# Nanobody edits against a Bacteroidales DUF4625 protein

The target is a DUF4625 domain-containing protein from Bacteroidales, possibly a single domain of it.

Target sequence: MLVSCDKDEKADVTKPEIKLNAPKEGAVLKIGDKHGVHFDMDLSDDVMLKSYLIEIHSNFDNHTHTKSGDGTVAFSFKKSYDVSGKKNAHIHHHDIQIPENATPGKYHLMVYCTDAAGNEQRIPERNIVLSKDAPDHDGHHHEH

Starting nanobody, numbered sequentially like the target: EVQLVESGGGLVQAGGSLRLSCVASGIIIRKEINAWYRQPPGNERDWVATIVGDLKVYADSVKGRFTVSRDNAKNTLYLQMNSLEPEDTATYYCWDVKQRIWGQGTLVTVSS

Folding the sequences together gives this model.
């Protein structure tokens, strides 16, 4: 029996593309910065986007000197965002707020993007560092 | 004037060790957030390690092999590199997060 060779009909099996511009790998982010975390990302799909998910959770090295019992709480964040109806999206927001009581240390930031056909892309886990001593997002050297 | 000056790079065989130094002037290193980055030949700079107070964090590719530290009396940041691999070949840079200042770099070459 002949195998079907009809290749004219293509389901969307290509995962969307994610380019996370900020935060960068190893970025040091200020705990309690009221302006929020600068988040900048480009998404694209050859057919149609649907949603993206931002997730942040602690990744404390086993030998870190910063501990939860010091009156701080390990920060976590998980939120989905709608980009349906677009082939390309430029994402820029400050929606992620790191509260004053967040435990300093190493965290993973993850991003997932789902297209309208249900294909899912993710980035490799991005390492970020939370610190009370990090410079503000709007420090004096950003005069524009 | 704030300056960071790296030293201690050189040629080393795979499996060897090397200690890099970054001497700071114009700032008090104890009060800073400092990092090591590296730039492999023909590639972008990659994050290696960060030190904030006593907190030390590492990129996954170097964890367990590299150790960042400071000597506050000498105003110097260190990177101890053990079990070196050819993939560690790069120019290594010291970075001050608050001042947004790079050092000039020191070349590390790991031969097989």
């Amino acid at each position: 029996m002949l195998v079907s060779c009809d290749k004219d009909e293509k389901a969307d099996v290509t995962k969307p593309e994610i380019k996370l511009n900020a935060p960068k790998e190893g970025a040091v982010l200020k705990i309690g910065d009221k302006h929020g975390v600068h988040f900048d990302m480009d998404l694209s799909d050859d057919v149609m986007l649907k949603s993206y998910l931002i997730e942040i959770h602690s990744n404390f090295d086993n030998h870190t000197h910063t501990k939860s019992g010091d009156g701080t709480v390990a920060f976590s964040f998980k939120k989905s965002y709608d980009v349906s109806g677009k082939k390309n999206a430029h994402i820029h927001h400050h929606d992620i707020q790191i509260p004053e009581n967040a435990t300093p240390g190493k965290y993973h930031l993850m991003v997932y993007c789902t297209d309208a056909a249900g294909n899912e892309q993710r980035i490799p886990e991005r390492n970020i560092v939370l610190s009370k001593d990090a410079p503000d997002h709007d420090g004096h050297h950003h005069e524009h | 004037e704030v300056q960071l000056v790296e030293s201690g790079g050189g040629l080393v065989q795979a499996g060897g060790s090397l200690r890099l130094s970054c001497v700071a002037s114009g700032i008090i290193i104890r009060k800073e957030i400092n990092a090591w980055y590296r730039q492999p030949p023909g590639n972008e700079r990659d994050w290696v390690a960060t030190i904030v107070g006593d907190l030390k964090v590492y990129a996954d590719s170097v964890k367990g092999r590299f150790t960042v530290s400071r000597d506050n009396a000498k105003n110097t940041l260190y990177l101890q590199m053990n079990s070196l691999e050819p993939e560690d070949t790069a120019t290594y840079y010291c970075w001050d997060v608050k001042q947004r200042i790079w050092g000039q770099g020191t070349l590390v070459t790991v031969s097989s």

All structures and binding effects here are computed, not measured.

Mutant 1. Problem: The binder's I33 (CDR1) rests against target V28, D133 and A134, and V97 (CDR3) against target V28 and P135. Is predicted binding better after I33V and V97Q, or not? Solution: Far better, and both edits are kept. Both residues contact V28, and Q97 hydrogen-bonds to its backbone. The pose shifts: binder Y37 gains a hydrogen bond to the target's E25 backbone, W47 meets K106, and V52 meets S131. The new polar anchors may explain the gain, though neither edit can be credited alone.

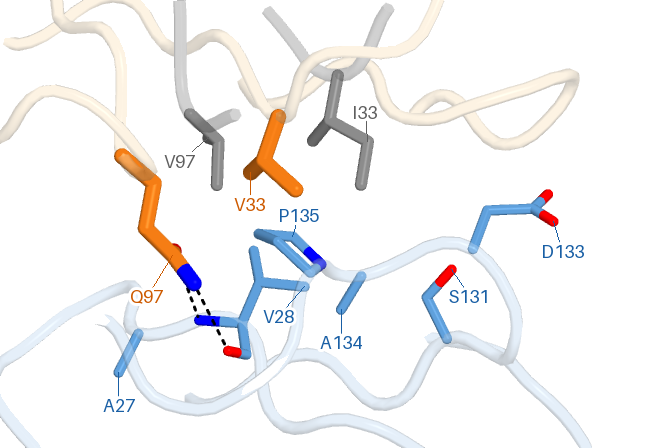
I33V and V97Q near target V28, D133, A134 and P135, with old side chains gray, new ones orange and target residues blue. The close-ups each come from a single predicted structure, whose polar contacts are dashed; the description keeps to bonds found in a majority of the models.

Mutant 2. Problem: In the best design so far, I29 (CDR1) has no lasting target contact, while Y58 (CDR2) makes a backbone hydrogen bond to target K106. What is the expected outcome of I29V and Y58L? Solution: Probably improved binding, so both edits carry forward. V29 still lacks a lasting contact and L58 retains the bond, which needs no particular side chain. The contacts do not explain the improvement.

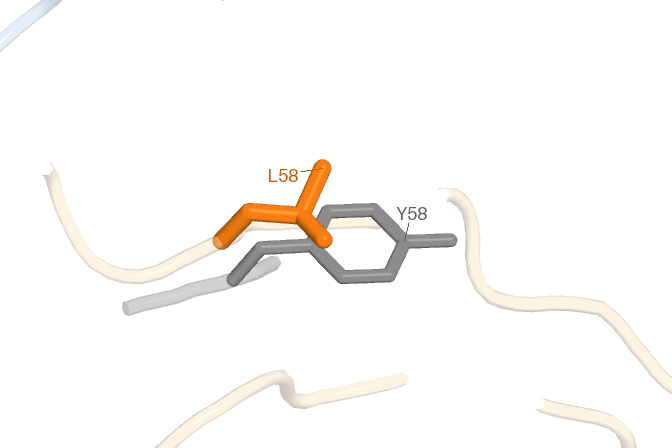
Y58L, with no target residue close enough to draw.

Mutant 3. Problem: Binder L58 bonds through the backbone to target K106, and R100 (CDR3) lies against target H140 and hydrogen-bonds to it. If L58Y and R100Q were made, would predicted binding suffer? Solution: Yes, it falls below the best design so far. Y58 keeps the backbone bond, but Q100 lets go of the target. Binder W47, V57 and D60 also lose contacts with target V129, G105 and N59, respectively, suggesting a looser fit overall.

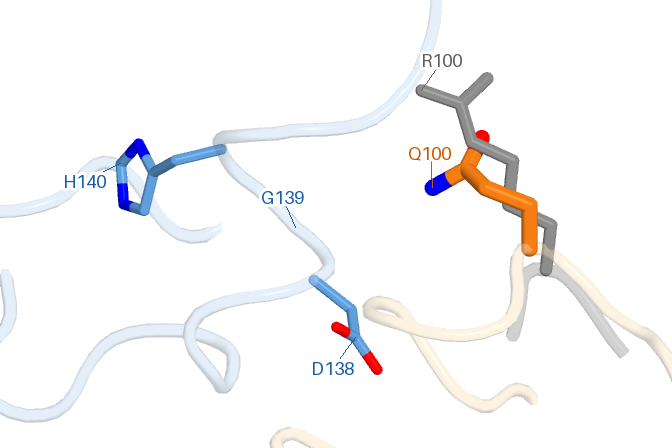
R100Q near target D138, G139 and H140.

Mutant 4. Problem: Binder V33 nestles against target V28, A134 and P135, and V57 (CDR2) against G105 and V129. Is modelled binding better after V33Y and V57D, or not? Solution: Not. It is far worse, and no reliable binding arrangement emerges. Tyrosine may be too large for its site, or aspartate too costly to bury against a nonpolar surface.

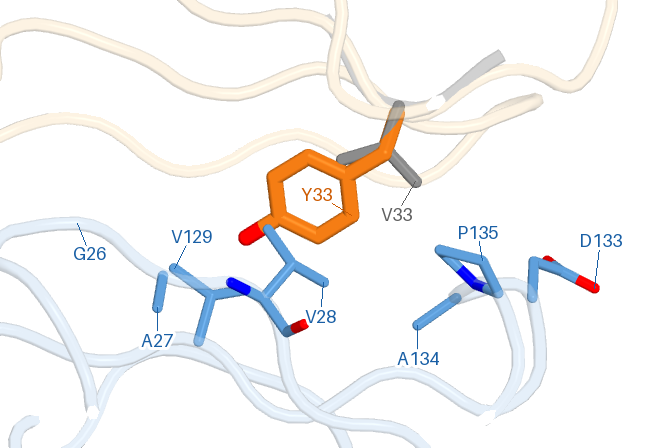
V33Y laid onto the earlier design's pose, near target V28, A134 and P135.

Mutant 5. Problem: In CDR2, D54 grazes target D133 and L55 sits against target G105. What is the expected outcome of D54A and L55Y? Solution: Probably much diminished binding. A54 still grazes D133, while Y55 moves to P104. Binder W47, V57 and D60 lose their contacts with target V129, G105 and N59. The ring may unseat the loop, though removing the aspartate could also matter.

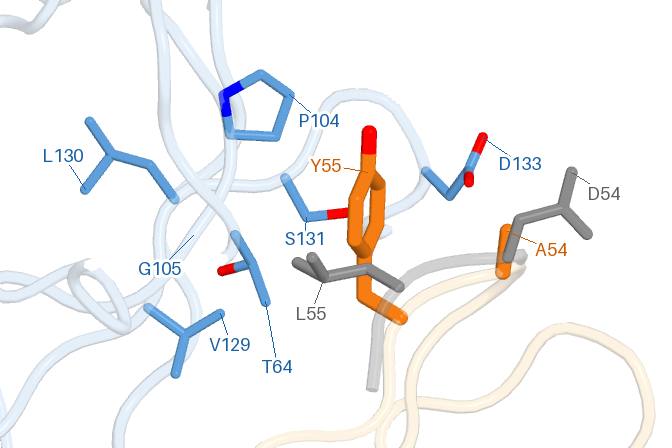
D54A and L55Y near target P104, G105 and D133.

Mutant 6. Problem: Binder G53 (CDR2) only brushes target D133, and L58 holds its backbone bond to K106. With G53F and L58W, would predicted binding suffer? Solution: Yes, greatly. F53 presses on D133, and W58 reaches target H63 and T64 but loses the K106 bond. Binder V52 gains target V28, while D60 loses its bond to N59. Two large rings may distort CDR2 despite adding contacts.

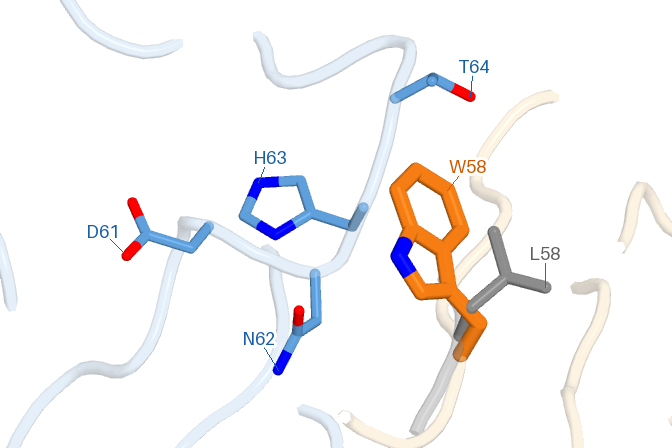
L58W near target D61, N62, H63 and T64.

Mutant 7. Problem: Binder E32 (CDR1) makes no persistent contact, while R100 hydrogen-bonds to target H140. Is computed binding better after E32S and R100E, or not? Solution: Not better; about unchanged, so the best design so far stands. S32 stays free and E100 merely skims target H142. The H140 bond appears dispensable, unless E32S offsets its loss.

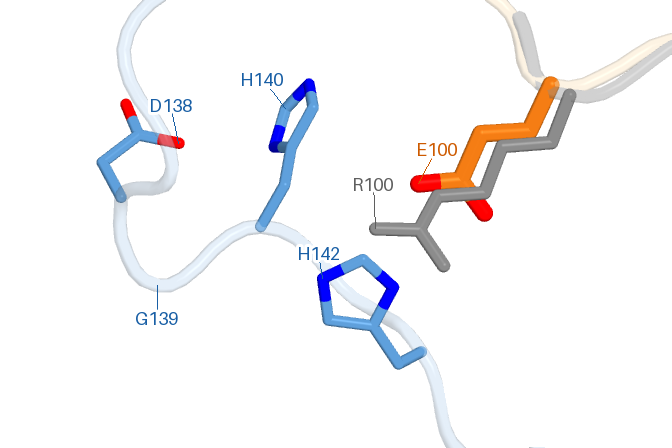
R100E near target H140 and H142.

Mutant 8. Problem: Binder G53 lies at the edge of target D133, and R100 against H140. What is the expected outcome of G53D and R100Y? Solution: Probably much weaker binding. D53 sits against the like-charged D133, Y100 shifts to target H141, and binder V57 loses target G105. Repulsion between the aspartates is plausible, but is not isolated here.

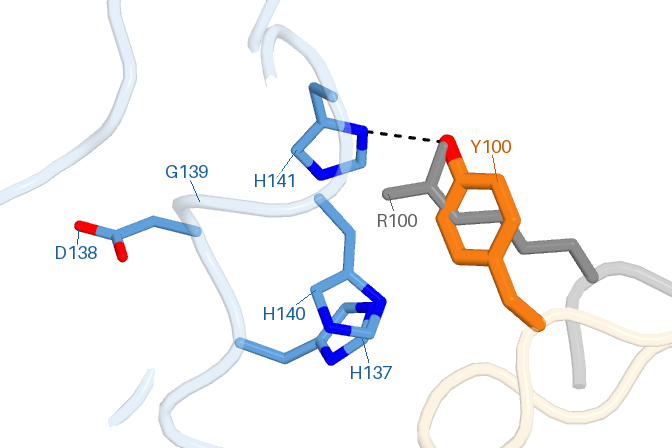
R100Y near target H140 and H141.

Mutant 9. Problem: Binder V52 (CDR2) contacts target S131 and D133, and R100 bonds to H140. If V52K and R100D were made, would modelled binding suffer? Solution: Yes, severely, with no dependable pose. Lysine might pair with D133, but may be too long for the space valine fills. Since mutant 7 tolerates an acid at 100, V52K is the likelier cause.

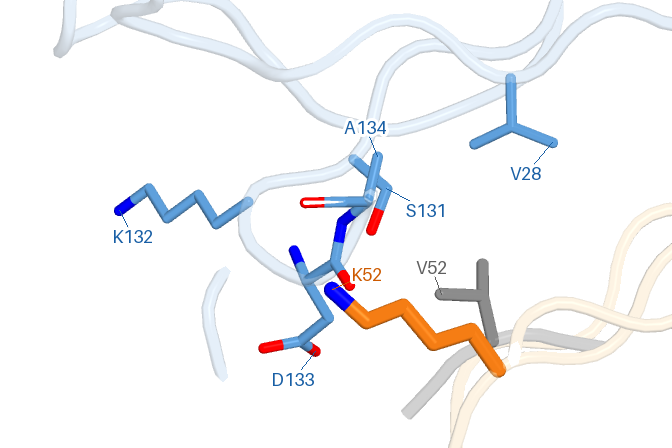
V52K laid onto the earlier design's pose, near target S131, K132 and D133.

Mutant 10. Problem: Binder K56 (CDR2) has no stable contact, and R100 engages target H140. Is predicted binding better after K56I and R100Q, or not? Solution: Not. It is worse. I56 just brushes target T64, and Q100 holds nothing. Both R100Q mutants fare worse, yet mutant 7 loses the same bond without harm, so that loss alone is an incomplete explanation.

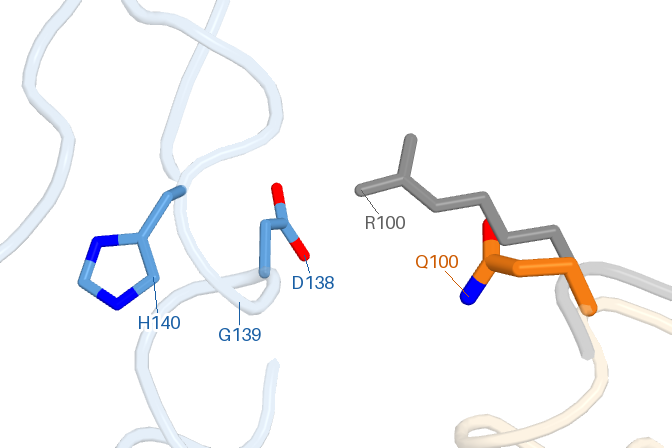
R100Q beside target D138, G139 and H140.

Mutant 11. Problem: Binder L55 and V57 both lean on target G105, and V57 also on V129. What is the expected outcome of L55H and V57L? Solution: Probably greatly reduced binding. H55 loses steady contact, while L57 keeps both partners and adds K106. The more polar histidine may cover this patch poorly, or the longer leucine may crowd it.

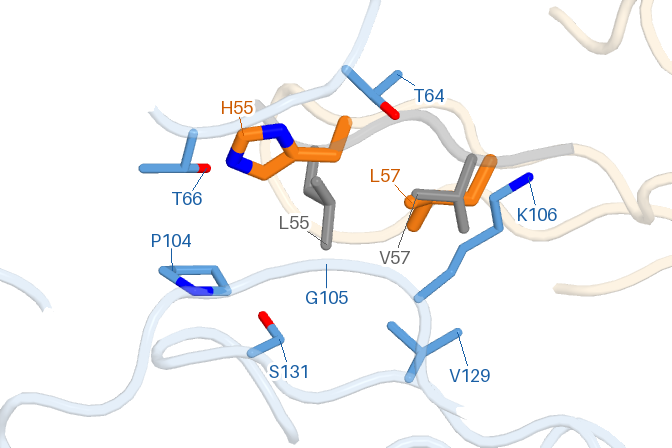
L55H and V57L near target G105, K106 and V129.

Mutant 12. Problem: Binder V33 touches target V28, A134 and P135, and R100 touches H140. With V33L and R100M, would computed binding suffer? Solution: No, it holds roughly steady, and neither edit is adopted. L33 contacts only V28, and M100 has no lasting partner. Nonpolar contact with V28 may be enough at 33, and the H140 bond again looks optional.

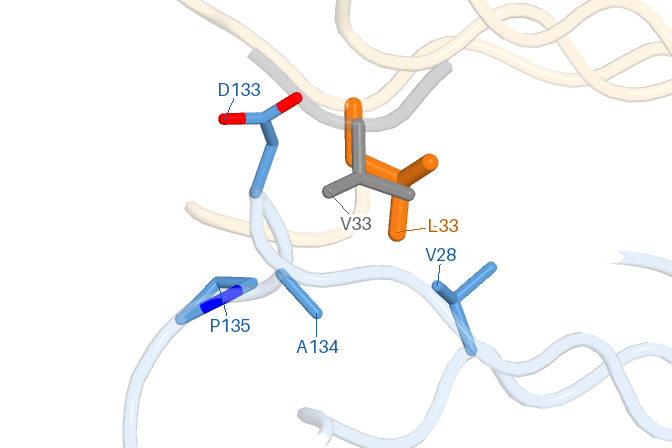
V33L near target V28, A134 and P135.

Mutant 13. Problem: Binder V33 fills the site by target V28, A134 and P135, while A59 (CDR2) grazes K106. Is predicted binding better after V33A and A59V, or not? Solution: Not better; about level, and the edits are dropped. A33 retains V28 and P135, and V59 skims K106 and N127. Binder Y37, V52 and Q97 add contacts with target E25, V28 and P135, perhaps compensating for the smaller alanine.

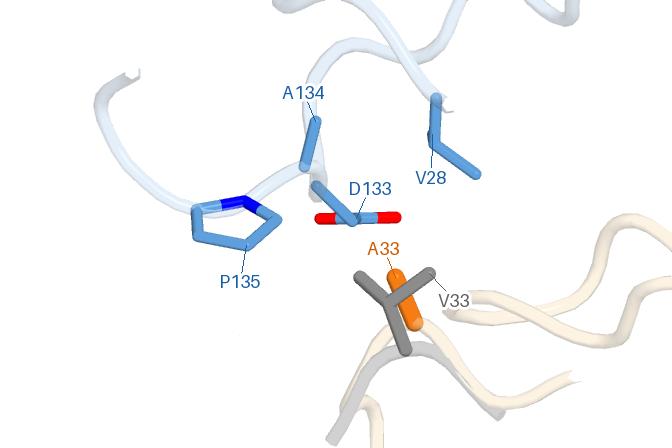
V33A near target V28, A134 and P135.

Mutant 14. Problem: Binder V52 rests on target S131 and D133, and V57 on G105 and V129. What is the expected outcome of V52K and V57E? Solution: Probably far poorer binding, with no trustworthy pose. Target D133 and K106 offer opposite charges nearby, but burying long, charged side chains where compact valines sit may cost more than pairing repays.

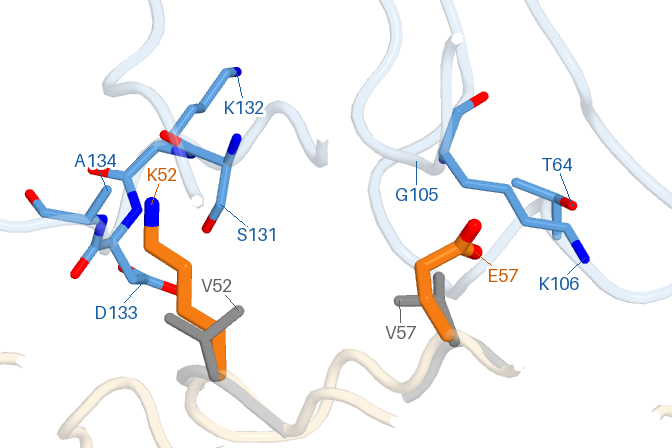
V52K and V57E laid onto the earlier design's pose, near target G105, K106, S131 and D133.

Mutant 15. Problem: Binder L55 contacts target G105, and L58 bonds through the backbone to K106. If L55Y and L58W were made, would predicted binding suffer? Solution: Yes, by a wide margin. Y55 hydrogen-bonds to the G105 backbone and meets V129, while W58 keeps the K106 bond and reaches target H63 and T64. However, binder V57 loses target G105 and D60 loses N59, suggesting that the rings displace their neighbors.

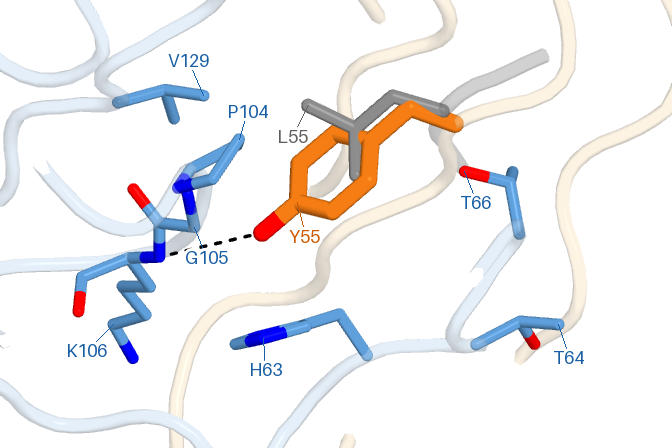
L55Y near target P104, G105 and V129.

Mutant 16. Problem: Binder G53 lightly touches target D133, and R100 bonds to H140. Is modelled binding better after G53A and R100W, or not? Solution: Not. It is worse. A53 sits against D133, and W100 leaves H140 for target K24. Every mutant replacing G53 does worse, hinting that the loop needs glycine's small size or flexibility, though each carries a second edit.

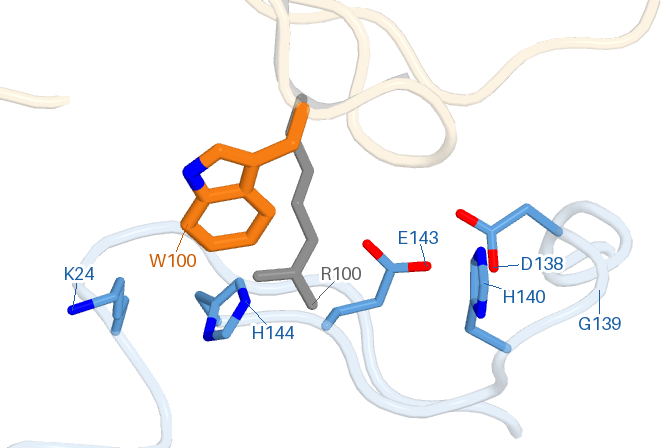
R100W near target K24 and H140.

The overall best is mutant 2, which carries I29V, I33V, Y58L and V97Q. It has a confidently modelled interface and is predicted to bind far better than the start.

Final sequence: EVQLVESGGGLVQAGGSLRLSCVASGIIVRKEVNAWYRQPPGNERDWVATIVGDLKVLADSVKGRFTVSRDNAKNTLYLQMNSLEPEDTATYYCWDQKQRIWGQGTLVTVSS

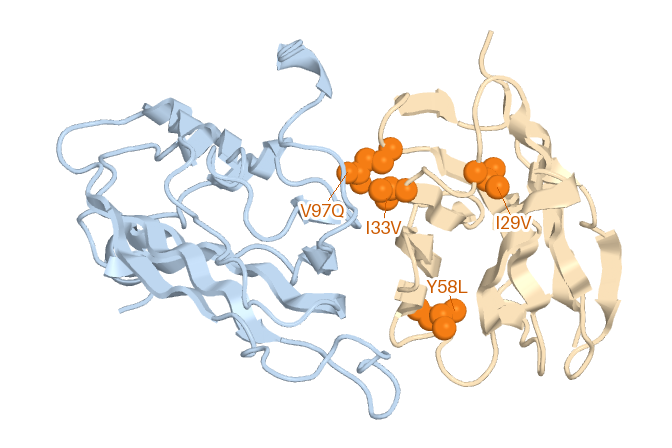
The final complex, with the target pale blue, the binder pale orange and side chains that differ from the start as orange spheres.

For this target, the predictions favor a small or medium aliphatic residue at binder position 33 and glutamine at 97, both against target V28. In CDR2 they favor compact valines at 52 and 57, glycine at 53, and leucines at 55 and 58, lying along target G105, K106, V129, S131 and D133. The framework, never edited, also contributes: Y37 bonds to the target's E25 backbone, W47 covers E25, G26, N127 and V129, and D60 bonds to N59 and forms a salt bridge with K106. Arginine at 100 reaches target H140, though mutants with glutamate or methionine there hold level.

Because every edit comes paired, single-position lessons remain inferences. The predictions argue against charges at 52, 53 and 57, and against bulky rings at 33, 53, 55 and 58, even where those rings add contacts.